A minibinder for an FHA domain-containing protein

An arginine stands out at this site, a positive charge on a strand otherwise rich in leucine and valine. It belongs to the target, an FHA domain-containing protein from Gemmataceae, whose site spans strands, loops and a helix. The binder is a helical protein of 93 residues. Every structure and outcome here reflects a computer prediction of the interface, not a laboratory measurement.

Target sequence: MRARLVSADGGPAIDLTKDMTLFGRDEDCDVRLEHKSVSKLHCVIVKTDGLLLLRDLGSTNGTRVNGQRVRRAALLPNDALAVANLKFVVKFGAELEKEDAEAGAKAKNDALAAQLRRNALPDVYPEPKTPKG

Starting binder: SEDDEEDEEEIEKLREMLENMVESLMRMFKELVKSPSPKIPRVLMDALVDFLEFLEDFIKSIIKSLSPKQAKEFKPIIKSIESLIKEIKKKIQ

This is the structural model for those sequences.
Amino acid sequence: MRARLVSADGGPAIDLTKDMTLFGRDEDCDVRLEHKSVSKLHCVIVKTDGLLLLRDLGSTNGTRVNGQRVRRAALLPNDALAVANLKFVVKFGAELEKEDAEAGAKAKNDALAAQLRRNALPDVYPEPKTPKG
Amino acid sequence: SEDDEEDEEEIEKLREMLENMVESLMRMFKELVKSPSPKIPRVLMDALVDFLEFLEDFIKSIIKSLSPKQAKEFKPIIKSIESLIKEIKKKIQ
């Protein structure tokens, strides 16, 4: 599956060529985002068969999907992704998929991603629920 | 009948997608084990455990609304997840 992040801020597009892509300021990240607001190890995107999974790695300024700060989420095509202040639009899907031709499979993957996002969005990043615990 | 048939098809597609997601995470773990860097692989292994726990919790949540027969179809995936989590945790201590 081909996947990419199209910068909404005029930056370069990012191709997710690896199954697991680490984002951050650290030079050892797969995608090095050299911006002060980005944590050294900020978030990771894993590319599964037909779905992208996002995990924030305890970043200072957060990772957001469609404006919502998330700890983890499944990403849909055309989701707005923000890594700290850097904004992208998520692109993946069938345009270049070889003969994997099932529109039903794509529709099922989109439904799965939405369901995973609904059922597994913990609220741990928006506000502390306990005294700094 | 028709509603049952659609439910069975949807559940099987969901099971297959979840199985493929777990297999993808397993491949990612195997690639990380090849890395010589202890810092970056550790953080990514933690992330893989989080993804696997997320998937396990999701599967356990949905099987509560399934028949015992349908829920049984998801147990091999749960076992694979638990086995993989144990394997990863051994690597990160």

Each variant is made from, and compared with, the best design so far, called the working design. Mutations always refer to the binder.

1. Should the E10Q, M28Q variant be considered a downgrade from the working design? Result: Yes, a predicted downgrade. On the binder's first helix, M28 lies against target D19, M20 and V46. Glutamine keeps D19 and hydrogen-bonds to the backbone of target K47, but leaves both hydrophobic partners, probably a poor exchange. Position 10 has little contact either way.

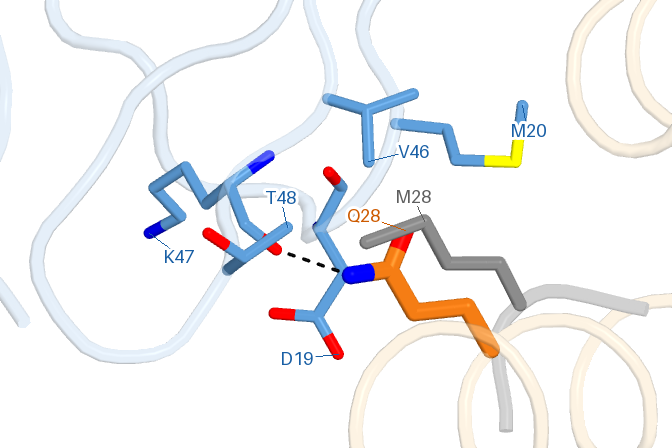
M28Q near target D19, M20, V46 and K47, with the old side chain gray, the new one orange and target residues blue. Only one of the repeated predictions is pictured each time, with dashes for its possible hydrogen bonds; the text counts only contacts that most of the models share.

2. Does the binder bind better with E10P, L14F, L48F and D50R? Result: No, it is predicted to bind far worse. No reliable bound structure emerges, so explanations are tentative. D50R replaces the salt bridge to target R55 with a like charge, proline may disrupt the first helix, and the phenylalanines may crowd target L112 and M20.

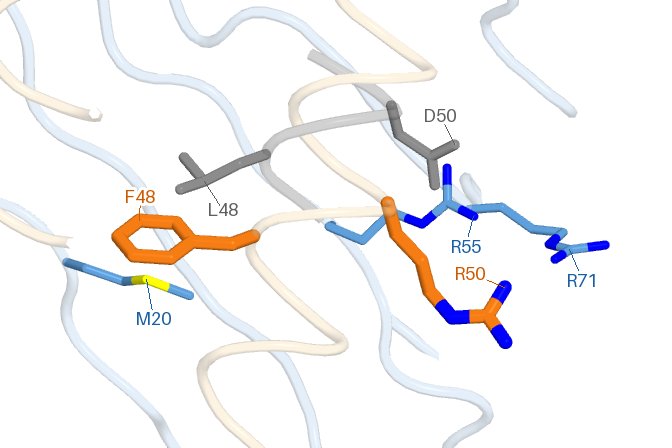
D50R and L48F with target M20, R55 and R71.

3. Do K13D, L32S, D50A and F58N together favor or disfavor binding? Result: They disfavor it in the prediction. Binder D13 gains a salt bridge to target K108, but A50 cannot keep the one to R55. N58 touches target A120 and gives up the phenylalanine's contacts with L112, Q115, L116 and N119, while S32 loses a faint touch on target M20. The losses seem to outweigh the gain.

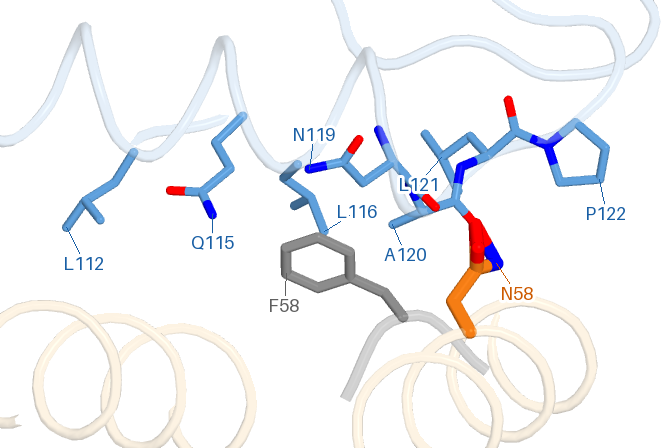
F58N with target L112, Q115, L116, N119 and A120.

4. Is the L14Q, N20Q, L32V, A47G variant worth synthesizing for tighter binding? Result: No, it is expected to bind far worse. Its placement on the target is too uncertain to read contacts from. Glycine may loosen the binder's second helix where it faces target V44, R55 and L57, and N20Q may disturb a hydrogen bond to target D49, but no single cause is established.

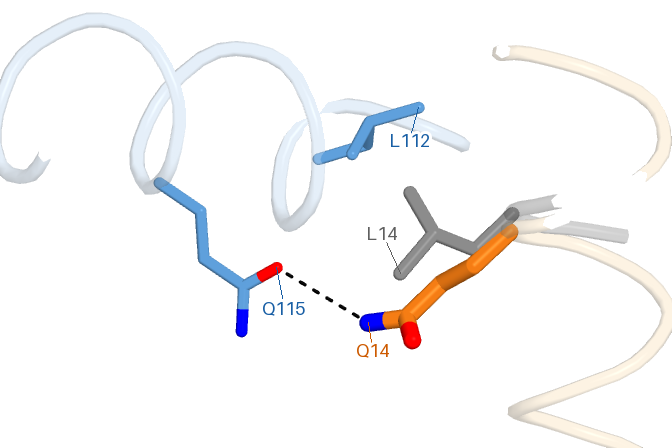
L14Q with target L112 and Q115.

5. Would L25A with L48N be a step down from the working design? Result: Yes, a large one, as modelled. Alanine at 25 loses a light contact with target V46, and asparagine at 48 sets a polar group against target M20. Binder M21 also leaves target L53, and binder F51 shifts from target V46 and L54 toward T48. Losing both leucines may unsettle the hydrophobic packing between the binder's helices and the target's strands.

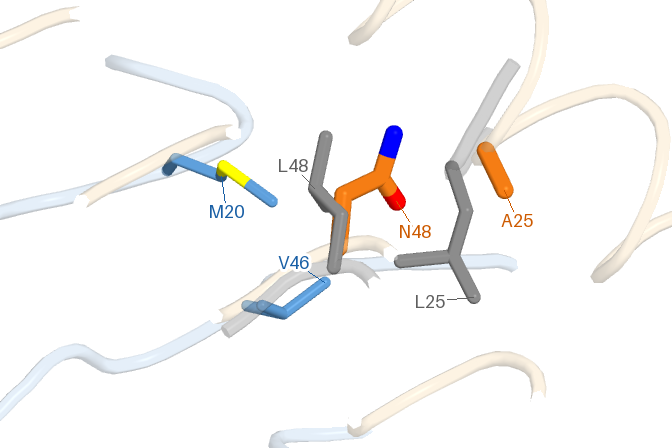
L48N and L25A with target M20 and V46.

6. Is binding expected to improve with L14Q and F54W? Result: Yes, it is predicted to be better, and both mutations join the working design. On the second helix, W54 keeps the phenylalanine's contacts with target R72, L116 and A120, adds L53, A73, A74 and N119, and hydrogen-bonds to the N119 backbone. The larger ring, with its NH donor, plausibly drives the gain by spanning the target's strands and helix. Binder Q14 gives up target L112 and only grazes K108 and Q115.

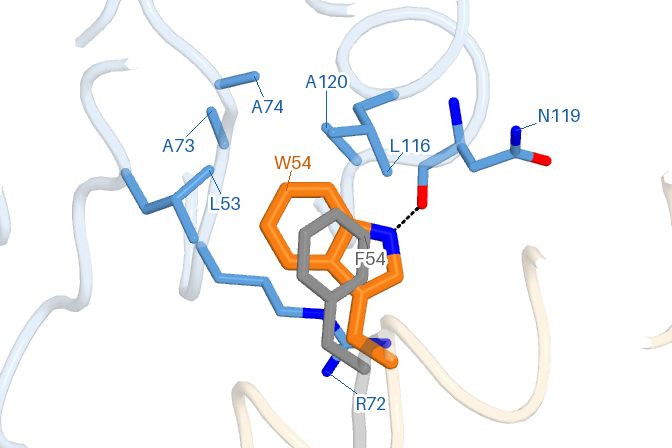
F54W with target L53, R72, A73, A74, L116, N119 and A120.

7. Comment on whether K13D with D46E favors or disfavors binding. Result: The pair favors predicted binding and is carried forward. Binder K13 sits against target K108, positive beside positive, and aspartate turns that into a salt bridge. Position 46 has no lasting target contact with either side chain, so the charge reversal is the likelier cause. Its benefit may have been masked in variant 3.

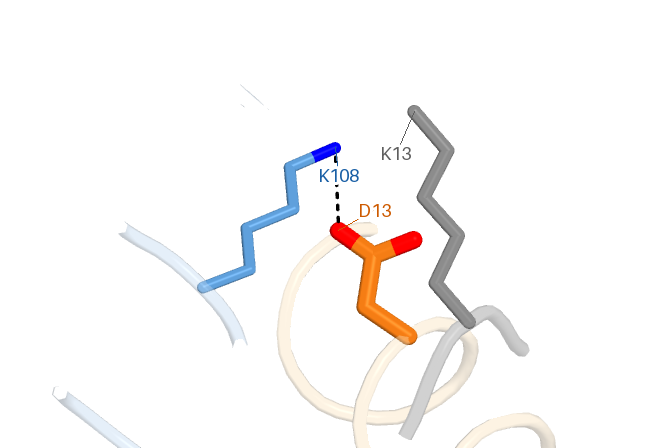
K13D with target K108.

8. If the goal is tighter binding, is the L44I, F58L variant worth making? Result: No, it is predicted to bind worse. Binder I44 keeps target M20, L22 and V44, but L58 reaches only L116, losing L112, Q115 and N119. Binder W54 also slips off target L53, and binder K39 loses its salt bridge to target D26. As with F58N, a smaller side chain seems unable to cover the target's helix.

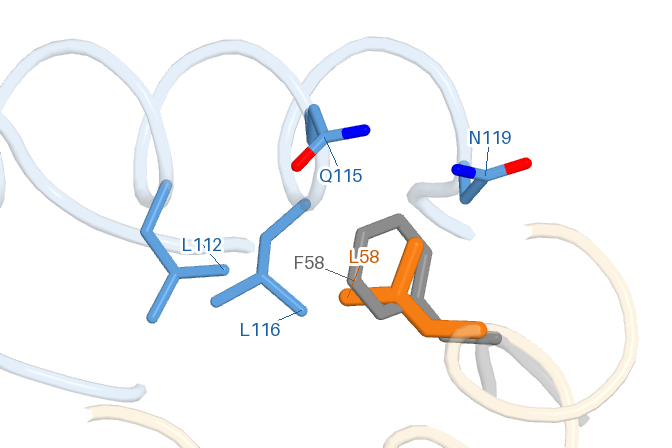
F58L with target L112, Q115, L116 and N119.

9. Is the L25F, V43I, A47V, F51L variant a downgrade? Result: No, it is a predicted upgrade and becomes the working design. Binder F25 settles against target T48 and L53, and V47 against M20, V44 and R55, where the old side chains made only light contacts. The smaller L51 keeps target V46 and L53 and trades L54 and R55 for R72, while I43 keeps L57 but loses L41. Redistributing hydrophobic bulk may fit the strands better, though no mutation can be credited alone.

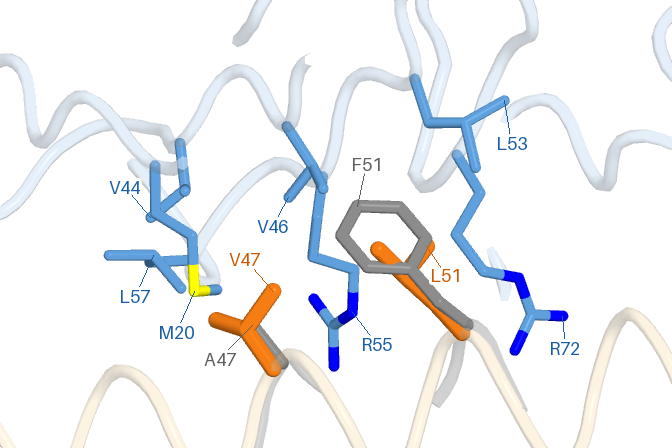
F51L and A47V with target M20, V44, V46, L53, R55, L57 and R72.

10. Does the binder hold the target better with M26E and I40V? Result: No, about the same in the prediction, so neither is kept. Position 26 stays clear of the target. The shorter V40 keeps target L22 but loses D28, while binder I43 picks up target L41, perhaps compensating.

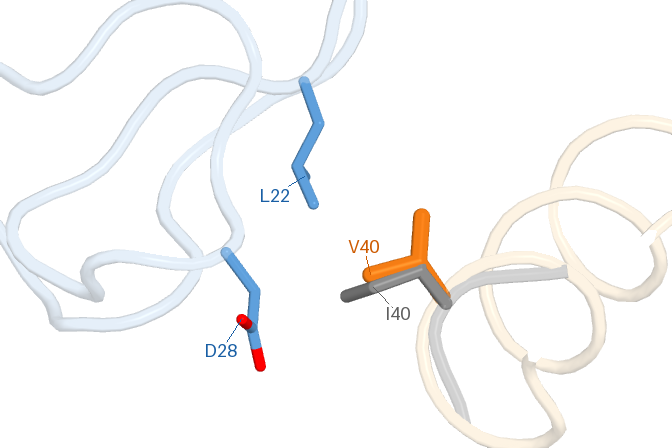
I40V with target L22 and D28.

11. Do L44F and I77V help or hinder binding? Result: Neither, as computed, and the working design stands. Binder F44 adds target T21 and L22 to the leucine's M20 and V44, but binder I40 loses L22, so the ring may partly be taking over a neighbor's role. Position 77, on the third helix, is away from the interface.

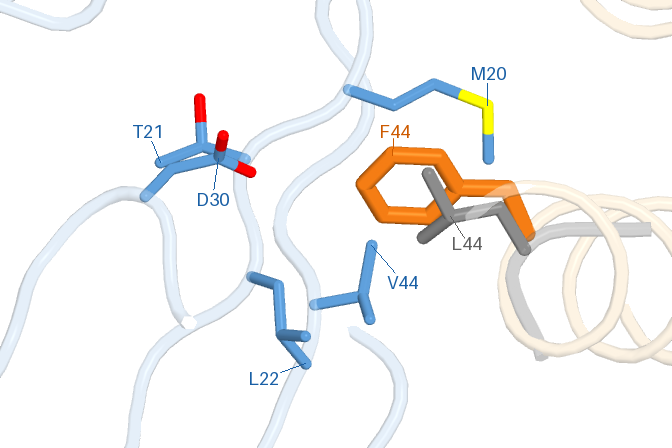
L44F with target M20, T21, L22 and V44.

12. Does the D4T, I40V, L44F, I78V variant merit synthesis for tighter binding? Result: Probably not; predicted binding looks unchanged, and it is set aside. Binder F44 and V40 both touch target L22, and binder K39 forms salt bridges with target D26 and D28. Positions 4 and 78 remain off the interface. The contacts do not explain why these additions bring no gain.

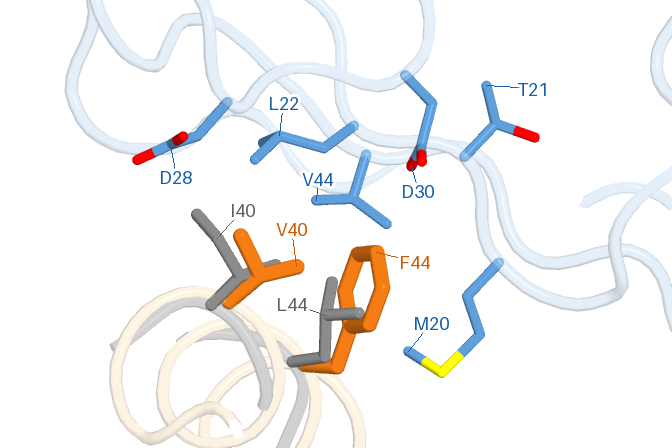
L44F and I40V with target M20, T21, L22, D28 and V44.

13. Should Q14Y, R27Y, L44S and D50E together count as a downgrade? Result: Yes, a large predicted downgrade. Binder Y14 rests against target L112 and Q115 but loses the hydrogen bond that Q14 now makes to Q115. Y27 forfeits a salt bridge to target D49, and the small, polar S44 loses target V44. E50 pairs with target R55 alone, whereas aspartate also engages R72. These losses probably add up.

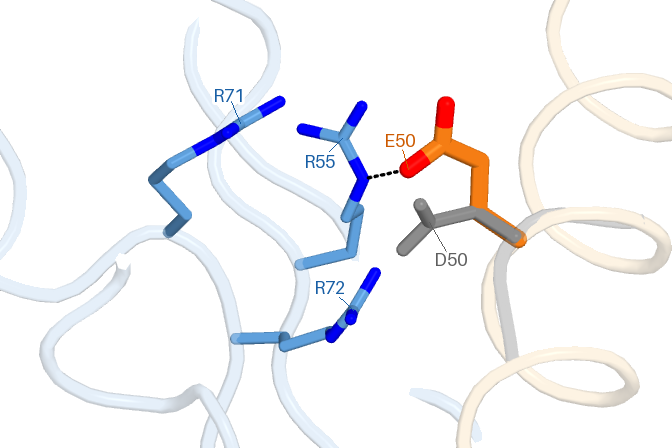
D50E with target R55, R71 and R72.

14. Does the binder bind better with K39R and L55I? Result: No, about the same as modelled, and neither is adopted. Binder K39 only brushes target D26, whereas arginine forms salt bridges with D26 and D28. Water may compete with such pairs on a loop, limiting their value. Binder I55 merely swaps a faint contact with target L116 for one with L53.

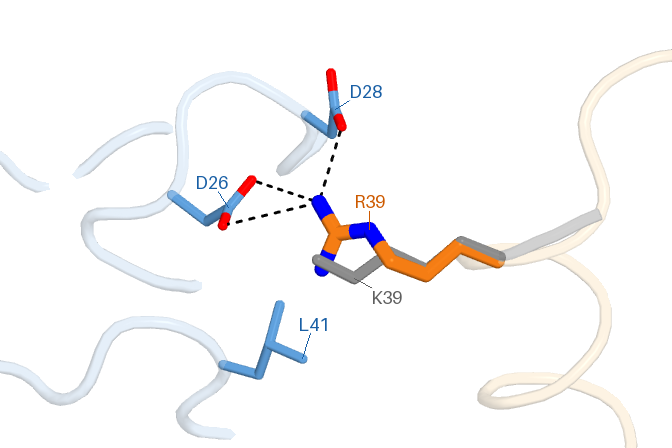
K39R with target D26, D28 and L41.

15. Comment on whether I40V with S80T favors or disfavors binding. Result: It is predicted to do neither, leaving the working design unchanged. Binder V40 again keeps target L22 and loses D28, binder K39 pairs with target D26, and position 80 stays out of contact. The extra carbon of isoleucine at 40 appears dispensable.

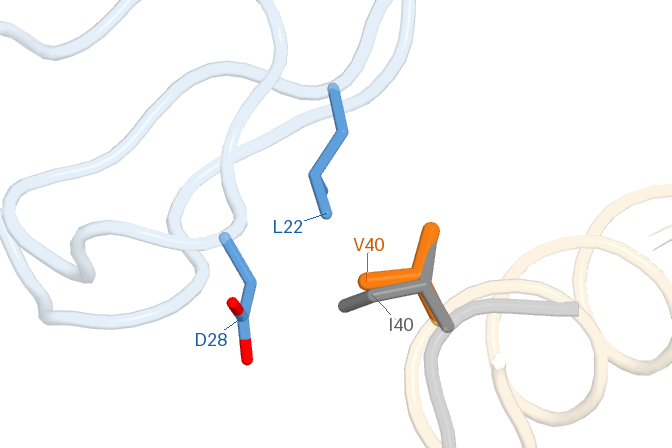
I40V with target L22 and D28.

16. Is the Q14K, L48V, W54F, L55A variant worth synthesizing for a stronger grip? Result: No, its predicted binding is worse. Binder K14 still hydrogen-bonds to target Q115, and V48 still meets M20. F54, however, loses target A73 and the hydrogen bond to the N119 backbone, and A55 no longer reaches L116. Binder M21 and F25 also leave target L51 and L53, respectively. This fits a benefit from tryptophan without isolating it.

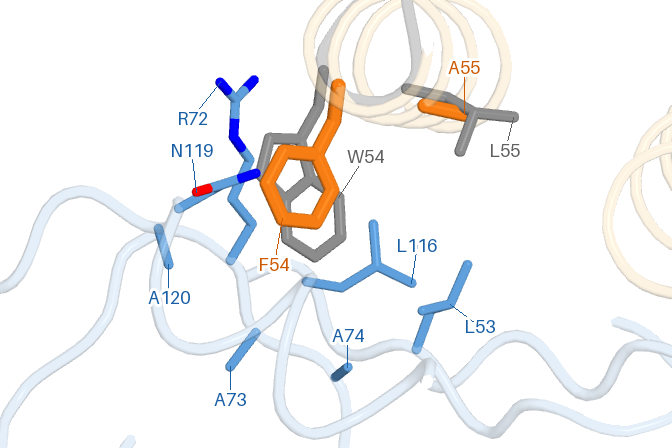
W54F and L55A with target L53, R72, A73, L116, N119 and A120.

17. Is the N20S, S24N, L44F, F58Y variant a step down? Result: No, it is essentially a lateral move in the prediction and is not kept. Binder Y58 preserves the phenylalanine's contacts and adds a hydrogen bond to target Q115. S20 and N24 both hydrogen-bond to target D49, as S24 did, and F44 again reaches T21 and L22. Binder L18 loses target L112 and binder M28 loses T48, possibly offsetting the gains.

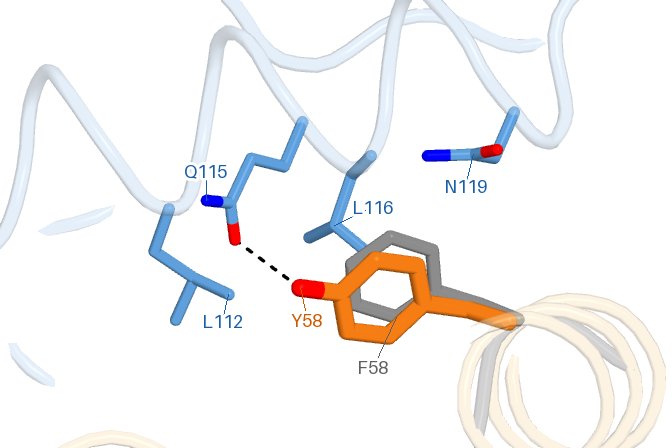
F58Y with target L112, Q115, L116 and N119.

18. Does binding improve with M17A and L44F? Result: No, it is expected to stay about the same, so neither is retained. Binder M17 lies along target K108, N109 and L112, whereas alanine only skims the last two. F44 gains target T21 and L22 as binder I40 loses L22 and D28. Since other L44F variants are also neutral, methionine at 17 may contribute less than its contacts suggest.

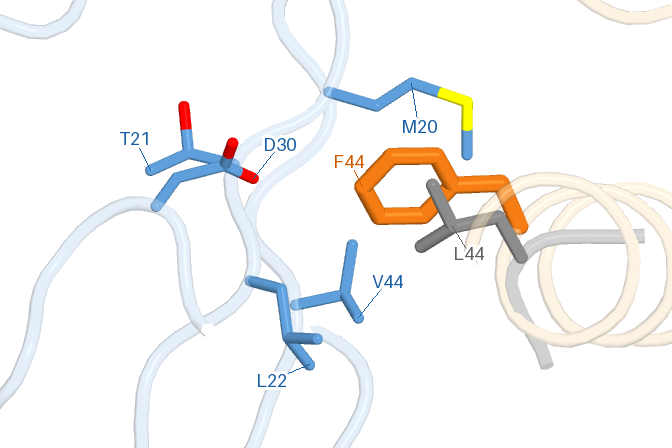
L44F with target M20, T21, L22 and V44.

The best design overall is variant 9, which carries K13D, L14Q, L25F, V43I, D46E, A47V, F51L and F54W. It has a confidently modelled interface and is predicted to bind far better than the starting binder.

Final binder: SEDDEEDEEEIEDQREMLENMVESFMRMFKELVKSPSPKIPRILMEVLVDLLEWLEDFIKSIIKSLSPKQAKEFKPIIKSIESLIKEIKKKIQ

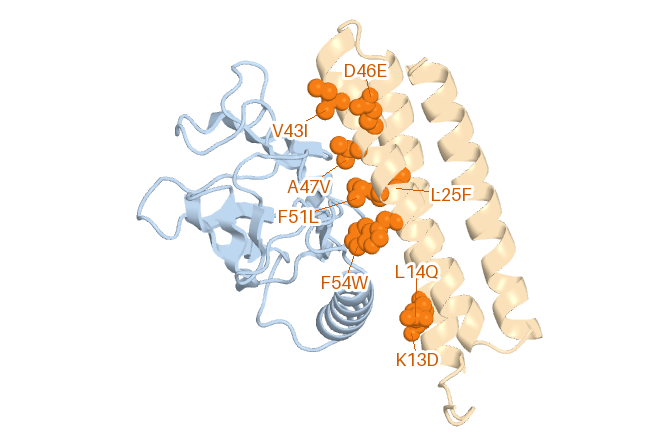
The final complex, with the target pale blue, the binder pale orange and side chains that differ from the start as orange spheres.

The predictions favor a hydrophobic binder surface across the target's strands, with F25, M28, V47, L48 and L51 covering target M20, V44, V46 and L53, and leucine or phenylalanine at binder position 44. Toward the target's helix they favor aromatic rings: tryptophan at 54, reaching from R72 to L116 and the N119 backbone, and phenylalanine or tyrosine at 58. They also favor complementary charges, with binder D13 facing target K108, D50 facing R55 and R72, and R27 facing D49.

Most of these preferences are inferred from mutations made in groups. On that evidence, the predictions argue against polar replacements at binder positions 28, 44 and 48, alanine at 25, smaller side chains at 54 and 58, and positive charges opposite target K108 or R55. Extra salt bridges to target D26 and D28, or more bulk at binder position 44, bring no predicted gain.